The target is the mercuric resistance operon regulatory protein from Gammaproteobacteria, the mercury-responsive transcription regulator known as MerR; the chain used here may be one domain of it.

Target sequence: MHYTISEAGRRAGCPAVTIRYYERIGLLPQPARGTNGYRYYTGADVERLAFVVRARELGFGLSDIGELLALAAHHDQPCQAVDEKIAGQLAAVRERIEQLTALQARLERLQAACNGRHPIDQCGILAALSPEATTAGQ

The binder is a minibinder of 84 residues, and this is where it begins.

Starting binder sequence: MSREELIPAFFEHLLRAYLRRAAELGGPNDEMNRAFADVLDAFFDFAKSGSEADYRRVMRLLDELGDEADVRAMARLVRNYYNQ

Modelled complex:
Amino acid sequence: MHYTISEAGRRAGCPAVTIRYYERIGLLPQPARGTNGYRYYTGADVERLAFVVRARELGFGLSDIGELLALAAHHDQPCQAVDEKIAGQLAAVRERIEQLTALQARLERLQAACNGRHPIDQCGILAALSPEATTAGQ
Amino acid sequence: MSREELIPAFFEHLLRAYLRRAAELGGPNDEMNRAFADVLDAFFDFAKSGSEADYRRVMRLLDELGDEADVRAMARLVRNYYNQ
Repeated sequence: MHYTISEAGRRAGCPAVTIRYYERIGLLPQPARGTNGYRYYTGADVERLAFVVRARELGFGLSDIGELLALAAHHDQPCQAVDEKIAGQLAAVRERIEQLTALQARLERLQAACNGRHPIDQCGILAALSPEATTAGQ
Repeated sequence: MSREELIPAFFEHLLRAYLRRAAELGGPNDEMNRAFADVLDAFFDFAKSGSEADYRRVMRLLDELGDEADVRAMARLVRNYYNQ
């Protein structure tokens, strides 16, 4: 089955301009051309493109994706290198979750301290956020 | 700014502009895909040559895409790189 760039893009979830970009930077091979001069993509090309799209969605950089593609091309290779790339990305996600969790806890404590039942000049949240107002709002 | 920094920065703006245009049109069409491909090709020609002719071509094609923040950002990147 052969696809145009637009058909390959729809199947892989990738804009046509992005496919062209990946080809220009060497992440993807140049596709075959038809008699009309247009690019043709095979099912294997679409699968490779879909892999790249999914890896980008998981936050991998293009250099890492190129390495993952090279590893996937050698079926007898050990999976340790792939595991290391995944572990690195998982660690980054966990760090971000921790940061957002801490932010949530701080906001919940501030909300609980004031509860919005006072005139704004008596609001403990605003006093805690204002260096000069902190001394006035003790 | 190096060529290696310019290329991804330019493409991120190009992609954002492309996606906005596709959303406005209810999906990409052949005319849109050709216009954005022409910009991308002109940009790579400019990044390779650094010539005034290639600079003018990419700037003209960016102007033809329309006036919006990502297009202005792409034009700024190209202009600053050309003039450094």

Nobody has measured binding here: every structure and every outcome below is computed by a structure prediction model.

Where on the target does the binder sit? On a patch built mostly from helices: Ile5 and Ser6, then Ala16, Val17, Thr18, Arg20, Tyr21, Arg24 and Ile25, with Pro15 in a loop beside them. The patch is mixed, with greasy side chains, an aromatic ring, two small polar residues and two positively charged arginines.

And what does the binder bring to it? Two helices. From helix 1, Ile7, Phe11, Leu14, Leu15 and Tyr18 lie against Pro15, Val17, Thr18 and Tyr21. From helix 2, Asn33 hydrogen-bonds to Ser6, Leu40 rests on Arg20 and Tyr21, Asp41 forms salt bridges with Arg20 and Arg24, and Phe44 covers Tyr21, Arg24 and Ile25. This starting design is the first baseline. Each mutant below carries one mutation and is compared with the baseline of the moment.

## Glu12Arg

Q: Glu12 is in the binder's helix 1 and has no steady contact with the target. Any binding penalty from Glu12Arg, which turns a negative side chain into a positive one?

A: Yes, a penalty is predicted. The model cannot settle on a reliable placement for the mutant, so there are no new contacts to read. The old contacts don't explain the loss either; one possible factor is that a positive charge is less welcome near a site containing Arg20 and Arg24. The baseline stays as it is.

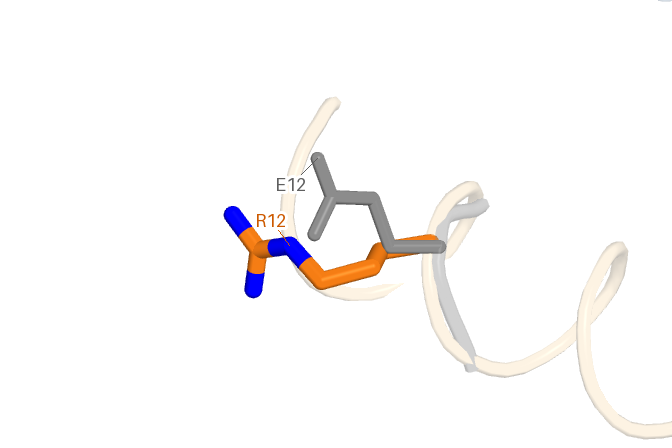
Binder mutation Glu12Arg, old side chain gray and new one orange, laid onto the earlier design's pose; no target residue, which would be blue, is close enough to be drawn. The close-ups each come from a single predicted structure, whose polar contacts are dashed; only those that persist from model to model count as bonds in the text.

## Phe36Tyr

Q: Phe36, in the binder's helix 2, only grazes the target's Val17. True or false: compared with the baseline, Phe36Tyr changes binding to the target very little?

A: False; binding is predicted to improve. Yet Tyr36 makes the same glancing contact with Val17 that Phe36 made, so the contacts don't explain the gain. What we can say is that tyrosine keeps the aromatic ring and adds a polar hydroxyl, which this position appears to accept. The mutation is carried forward, and the baseline now has Tyr36.

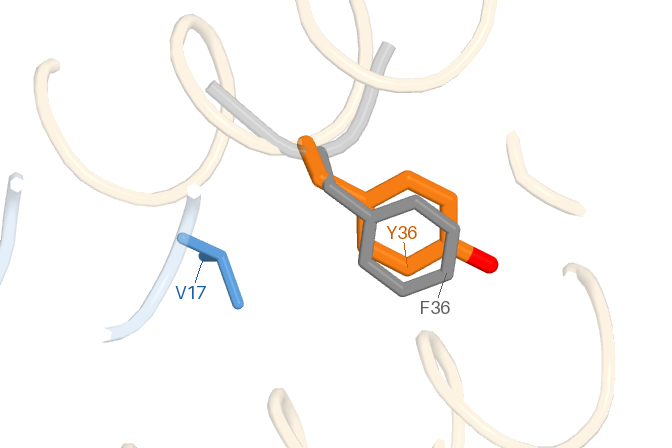
Binder mutation Phe36Tyr, with the target's Val17.

## Phe44Glu

Q: Phe44 sits on helix 2 of the binder and covers the target's Tyr21, Arg24 and Ile25. Could Phe44Glu give the binder a tighter hold on the target?

A: No, a much looser hold is predicted. With glutamate here the model no longer commits to a docked arrangement. Glutamate could in principle attract Arg24, but it has no aromatic ring and is poorly suited to Ile25; the likely reason for the drop is the loss of that broad greasy surface. The baseline keeps Phe44.

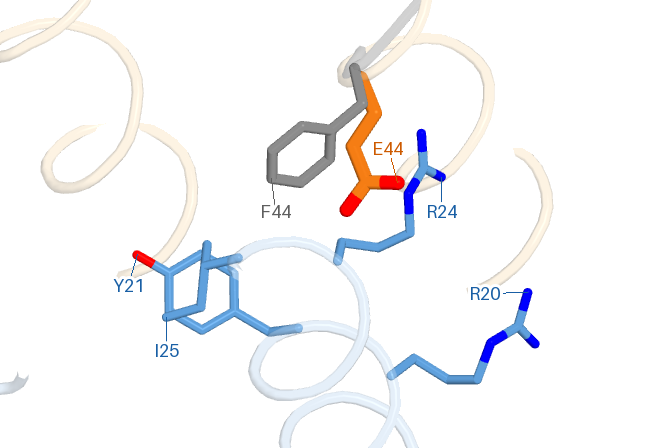
Binder mutation Phe44Glu, laid onto the earlier design's pose, with the target's Arg20, Tyr21, Arg24 and Ile25.

## Met1Gln

Q: Met1 is the first residue of the binder, in a loop, with no steady contact with the target. Would ordering Met1Gln give me a better binder than I have now?

A: No, a worse binder is the prediction. The mutant's pose is uncertain, and since Met1 was not at the interface to begin with, the contacts offer no explanation. It is a useful reminder that a residue away from the target can still shift a prediction. The baseline is unchanged.

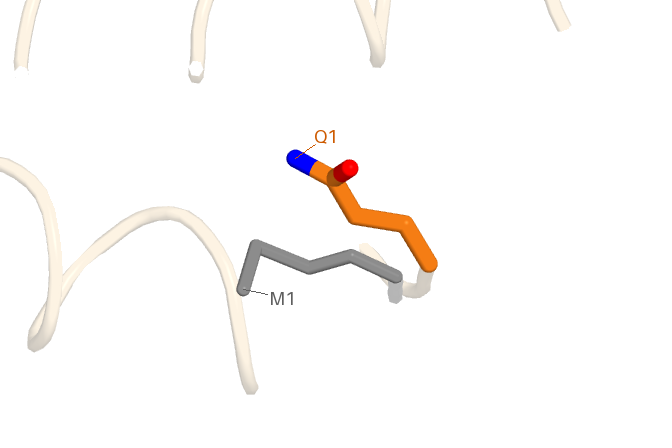
Binder mutation Met1Gln; no target residue is close enough to be drawn.

## Phe11Asn

Q: Phe11 is in the middle of the binder's helix 1, against the target's Val17, Thr18 and Tyr21. Imagine a version of this binder that differs from the baseline only by Phe11Asn. How would its affinity for the target compare?

A: Much lower affinity than the baseline, by prediction. The model finds no dependable pose for the mutant. Asparagine is small and polar, so it probably cannot replace the contact area that an aromatic ring offers to Val17 and Tyr21. Phe11 remains in the baseline.

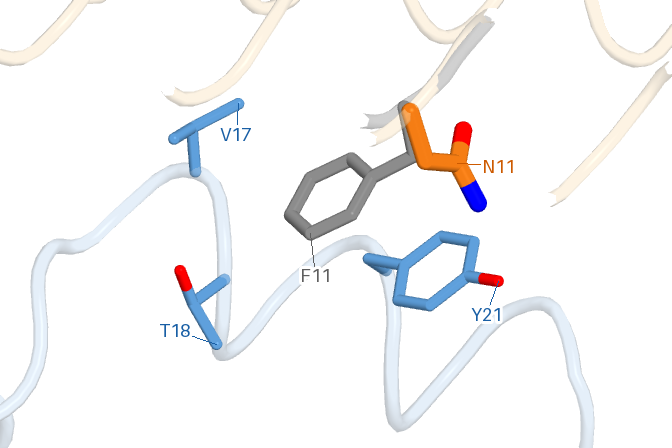
Binder mutation Phe11Asn, laid onto the earlier design's pose, with the target's Val17, Thr18 and Tyr21.

## Phe11Glu

Q: The same helix 1 position again, with Phe11 still touching the target's Val17, Thr18 and Tyr21. Any binding penalty from Phe11Glu?

A: Yes, and a large one is predicted. Once more the docking becomes unreliable. Glutamate is longer than asparagine but brings a full negative charge and still no ring, which likely makes it a poor partner for Val17 and Tyr21. The baseline keeps Phe11.

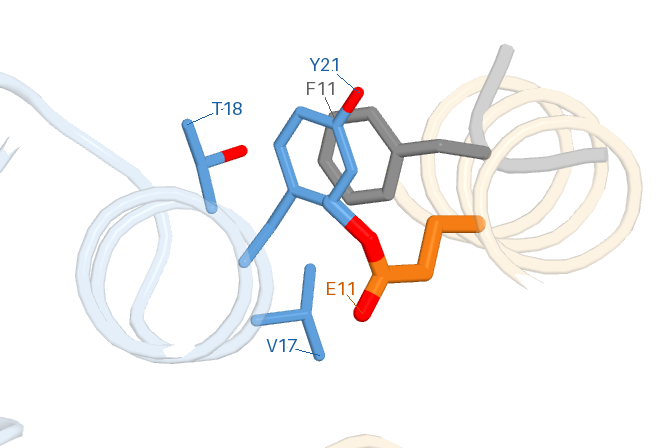
Binder mutation Phe11Glu, with the target's Val17, Thr18 and Tyr21.

## Leu19Lys

Q: Leu19, towards the end of the binder's helix 1, has only a marginal contact with the target's Pro15. True or false: compared with the baseline, Leu19Lys changes binding to the target very little?

A: True, as far as the model can tell. Lys19 has the same marginal contact with Pro15 that Leu19 had. The likely reading is that this position lies at the rim, where swapping a greasy side chain for a charged one costs little and earns little. With no predicted gain, the mutation is not carried forward.

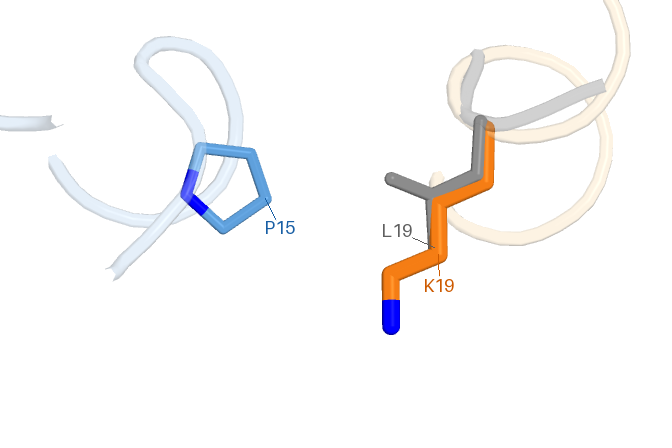
Binder mutation Leu19Lys, with the target's Pro15.

## Asp30Gln

Q: Asp30, on the binder's helix 2, comes just within reach of the target's Ser6. Could Asp30Gln give the binder a tighter hold on the target?

A: No, a much looser hold is predicted, and the mutant has no trustworthy pose. Such a slight contact seems too little to account for so large a drop. Glutamine is polar like aspartate but lacks its negative charge, so the charge may be what matters here. Asp30 stays in the baseline.

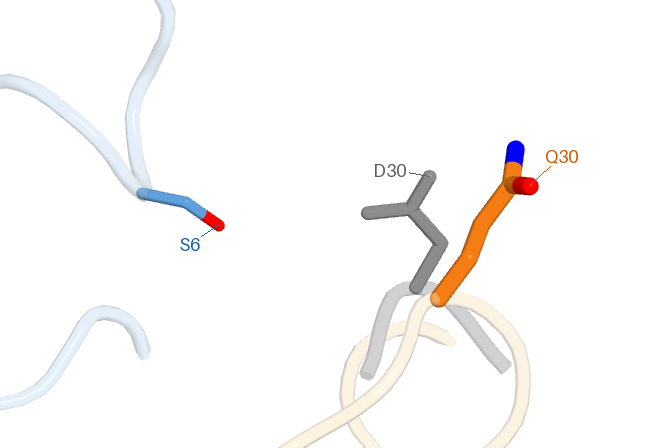
Binder mutation Asp30Gln, laid onto the earlier design's pose, with the target's Ser6.

## Pro8Leu

Q: Pro8 lies near the start of the binder's helix 1 and lightly brushes the target's Tyr21. Would ordering Pro8Leu give me a better binder than I have now?

A: No, a much worse binder is predicted. Leucine is also greasy, so a simple loss of hydrophobic character is not the answer, and the model gives no firm pose in which to look for another. The contacts leave this result unexplained. The baseline keeps Pro8.

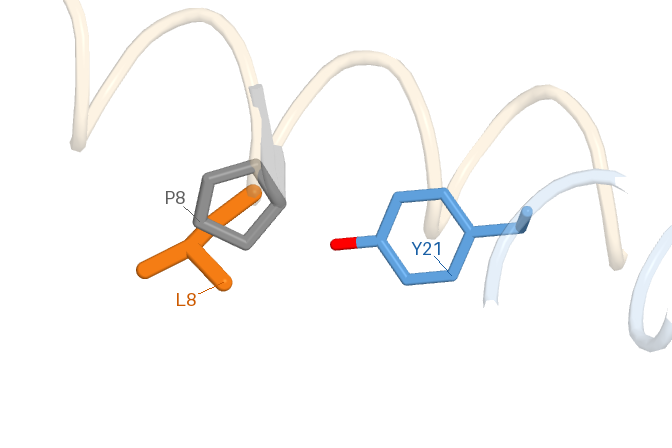
Binder mutation Pro8Leu, laid onto the earlier design's pose, with the target's Tyr21.

## Phe11Tyr

Q: Back to helix 1 and Phe11, which lies against the target's Val17, Thr18 and Tyr21. Imagine a version of this binder that differs from the baseline only by Phe11Tyr. How would its affinity for the target compare?

A: Much higher affinity than the baseline, the model predicts. Tyr11 keeps its contact with Thr18 and Tyr21, gives up the one with Val17, and gains a hydrogen bond to Thr18. Elsewhere on the binder, Asp30 now hydrogen-bonds to Ser6, Asn33 reaches Ala16, and Asp41 adds a salt bridge with Arg39. The likely reason is that tyrosine keeps the ring while giving polar Thr18 a partner. The mutation is carried forward, and the baseline now has Tyr11 and Tyr36.

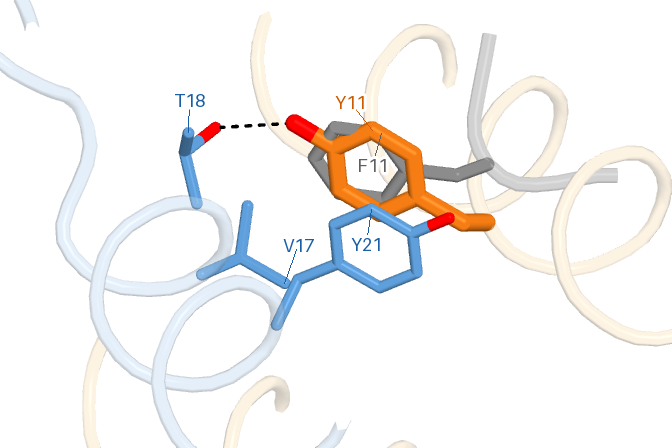
Binder mutation Phe11Tyr, with the target's Val17, Thr18 and Tyr21.

## Asp41Glu

Q: Asp41, on the binder's helix 2, now has salt bridges with three target arginines: Arg20, Arg24 and Arg39. Any binding penalty from Asp41Glu, which keeps the charge and lengthens the side chain?

A: Yes, a heavy penalty is predicted. Glu41 holds on to Arg24 alone, and two other binder contacts vanish: Asp30 with Ser6, and Asp45 with Arg24. Since the charge is the same, the extra length is the probable culprit. The baseline keeps Asp41.

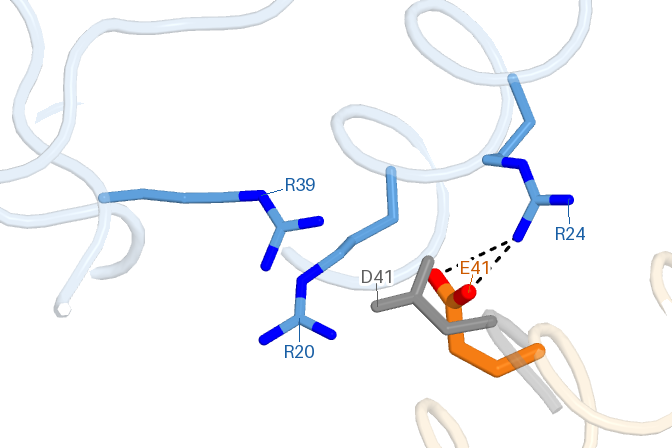
Binder mutation Asp41Glu, with the target's Arg20, Arg24 and Arg39.

## Tyr18Val

Q: Tyr18, on the binder's helix 1, rests against the target's Pro15 and Val17. True or false: compared with the baseline, Tyr18Val changes binding to the target very little?

A: False; binding is predicted to deteriorate. Val18 still meets Val17 but no longer reaches Pro15. Leu40 picks up Val17, while Asp30 loses Ser6, Asn33 loses Ala16 and Asp41 loses Arg39. Valine is smaller and has no ring, which probably leaves this part of the site less well covered. Tyr18 stays in the baseline.

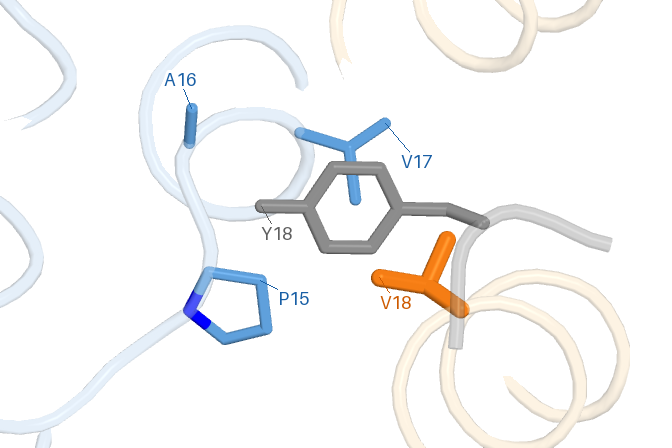
Binder mutation Tyr18Val, with the target's Pro15, Ala16 and Val17.

## Phe44Leu

Q: Phe44, on helix 2, still covers the target's Tyr21, Arg24 and Ile25. Could Phe44Leu, one greasy side chain for another, give the binder a tighter hold on the target?

A: No, the hold is predicted to be far looser, with no pose the model stands behind. Glutamate failed here in the predictions too, but leucine is hydrophobic, so grease alone appears not to be enough. The flat aromatic ring is the likely requirement beside Tyr21 and Arg24. The baseline keeps Phe44.

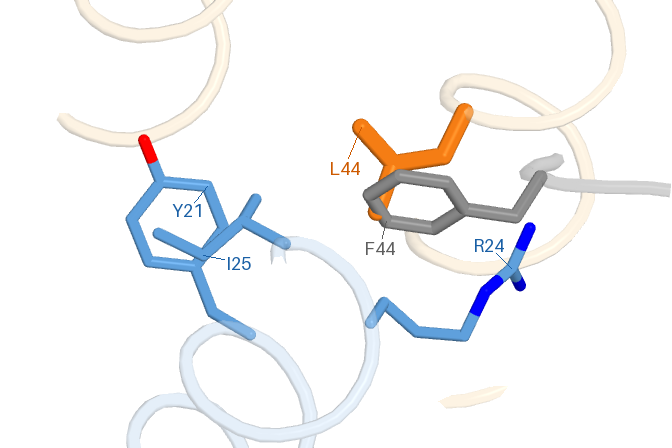
Binder mutation Phe44Leu, with the target's Tyr21, Arg24 and Ile25.

## Tyr18Leu

Q: Tyr18 again, on helix 1 against the target's Pro15 and Val17. Would ordering Tyr18Leu, a larger replacement than valine, give me a better binder than I have now?

A: No, a much worse binder is predicted. Leu18 does touch both Pro15 and Val17, so keeping those two contacts is not sufficient. Leu40 gains Val17, but Leu14 loses it, and both Asp30 and Asn33 lose their hydrogen bonds to Ser6. What valine and leucine both lack is tyrosine's polar-tipped ring, and that is the likeliest common cause. The baseline is unchanged.

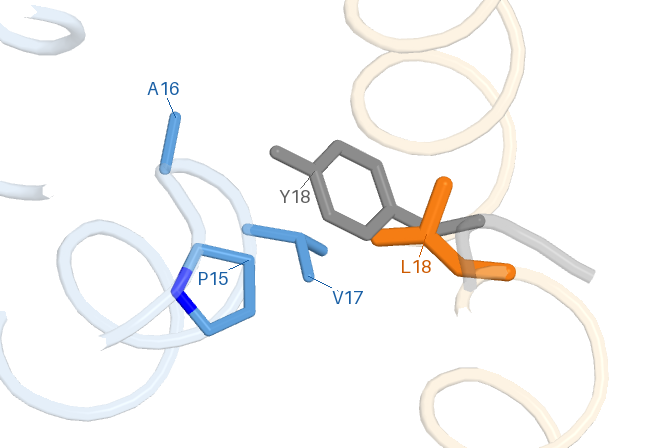
Binder mutation Tyr18Leu, with the target's Pro15, Ala16 and Val17.

## Tyr11Trp

Q: Tyr11, on helix 1, now hydrogen-bonds to the target's Thr18 and lies against Thr18 and Tyr21. Imagine a version of this binder that differs from the baseline only by Tyr11Trp. How would its affinity for the target compare?

A: Much lower than the baseline's, according to the model. Trp11 touches Val17, Thr18 and Tyr21, but the hydrogen bond to Thr18 is gone. So are Leu14's contact with Val17, Leu15's with Pro15 and Asp30's with Ser6. Tryptophan is aromatic but bulkier, and its size probably disturbs the neighbors. Tyr11 stays in the baseline.

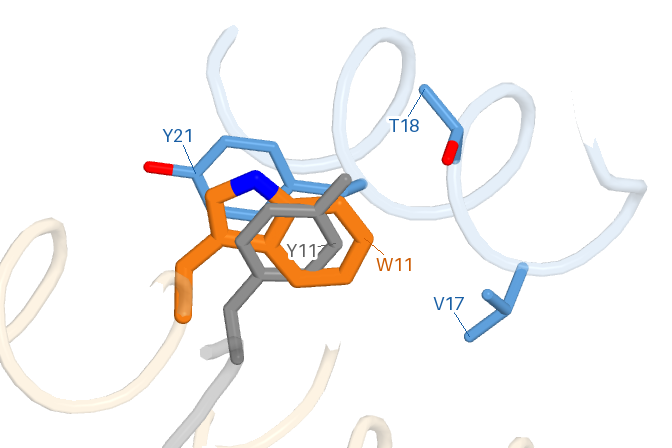
Binder mutation Tyr11Trp, with the target's Val17, Thr18 and Tyr21.

## Ala37Leu

Q: Ala37, on the binder's helix 2, makes only a faint contact with the target's Arg20. Any binding penalty from Ala37Leu?

A: None; a bonus is predicted. Leu37 reaches Ile5, Ala16, Val17 and Arg20. There is a price, as Leu14 loses Val17 and Asp41 loses Arg39, but the balance is favorable. The likely reason is that a larger greasy side chain covers hydrophobic surface that alanine is too short to reach. The mutation is carried forward, and the baseline now has Tyr11, Tyr36 and Leu37.

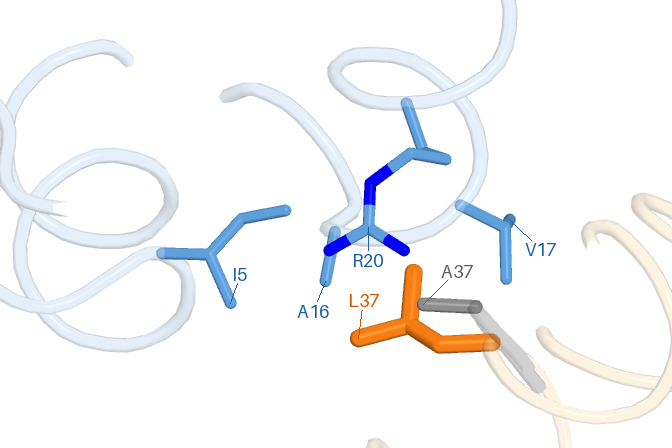
Binder mutation Ala37Leu, with the target's Ile5, Ala16, Val17 and Arg20.

## Asp30Glu

Q: Asp30, on helix 2, hydrogen-bonds to the target's Ser6 in the current baseline. True or false: compared with that baseline, Asp30Glu changes binding to the target very little?

A: True, by prediction. Glu30 keeps the hydrogen bond to Ser6. Both side chains are negatively charged, whereas the uncharged glutamine was predicted to do badly in an earlier baseline, so charge probably matters more than length here. The baseline keeps Asp30.

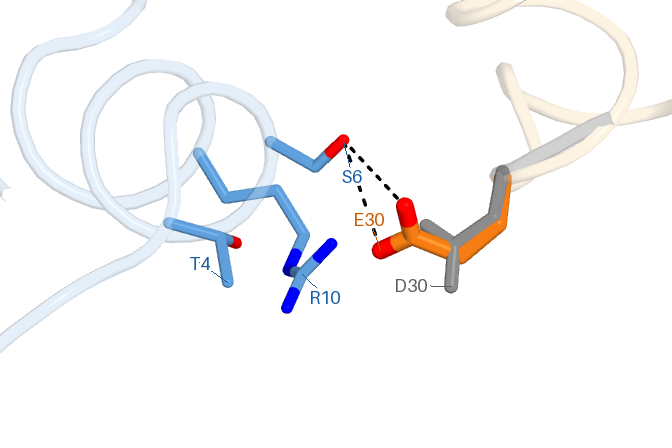
Binder mutation Asp30Glu, with the target's Thr4, Ser6 and Arg10.

## What this target wants from a binder

The overall best design is therefore the last baseline, the starting binder with Phe11Tyr + Phe36Tyr + Ala37Leu, and it is predicted to bind far better than the start.

Final binder sequence: MSREELIPAFYEHLLRAYLRRAAELGGPNDEMNRAYLDVLDAFFDFAKSGSEADYRRVMRLLDELGDEADVRAMARLVRNYYNQ

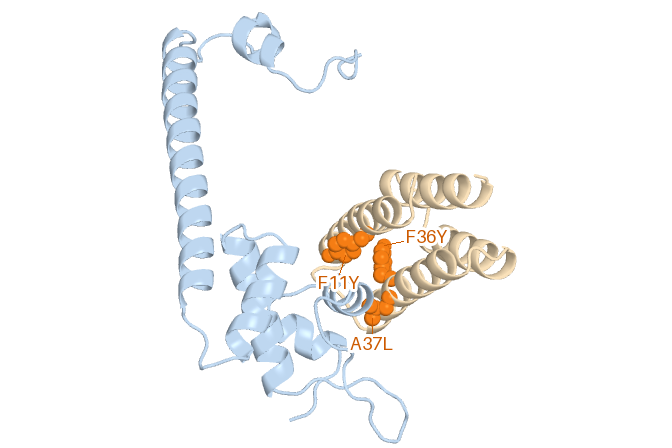
The whole final complex, target pale blue and binder pale orange, with the side chains that differ from the start as orange spheres.

So what do the predictions favor? On helix 1, a tyrosine at position 11, which meets Thr18 and Tyr21; small polar, acidic and bulkier aromatic replacements all fare badly there, and phenylalanine trails tyrosine. Position 18 also favors tyrosine over valine or leucine, against Pro15 and Val17.

On helix 2, position 44 favors phenylalanine over leucine or glutamate, beside Tyr21, Arg24 and Ile25. Position 37 favors leucine over alanine, filling the space near Ile5, Ala16 and Val17. Position 41 favors aspartate for Arg20 and Arg24, and the longer glutamate is predicted to be a poor substitute. Position 30 favors a negative charge near Ser6, with aspartate and glutamate about equal.

Ile7, Leu15, Asn33, Leu40 and Asp45 also touch the target in the final model, but no mutation tests them, so their importance is an open question. Tyrosine at 36 is favored without a clear reason, and the losses at Met1, Pro8 and Glu12 are no better explained; the cautious course is to leave those three alone. What to avoid, then, is stripping the rings from positions 11, 18 and 44, or assuming that a similar side chain will do the same job.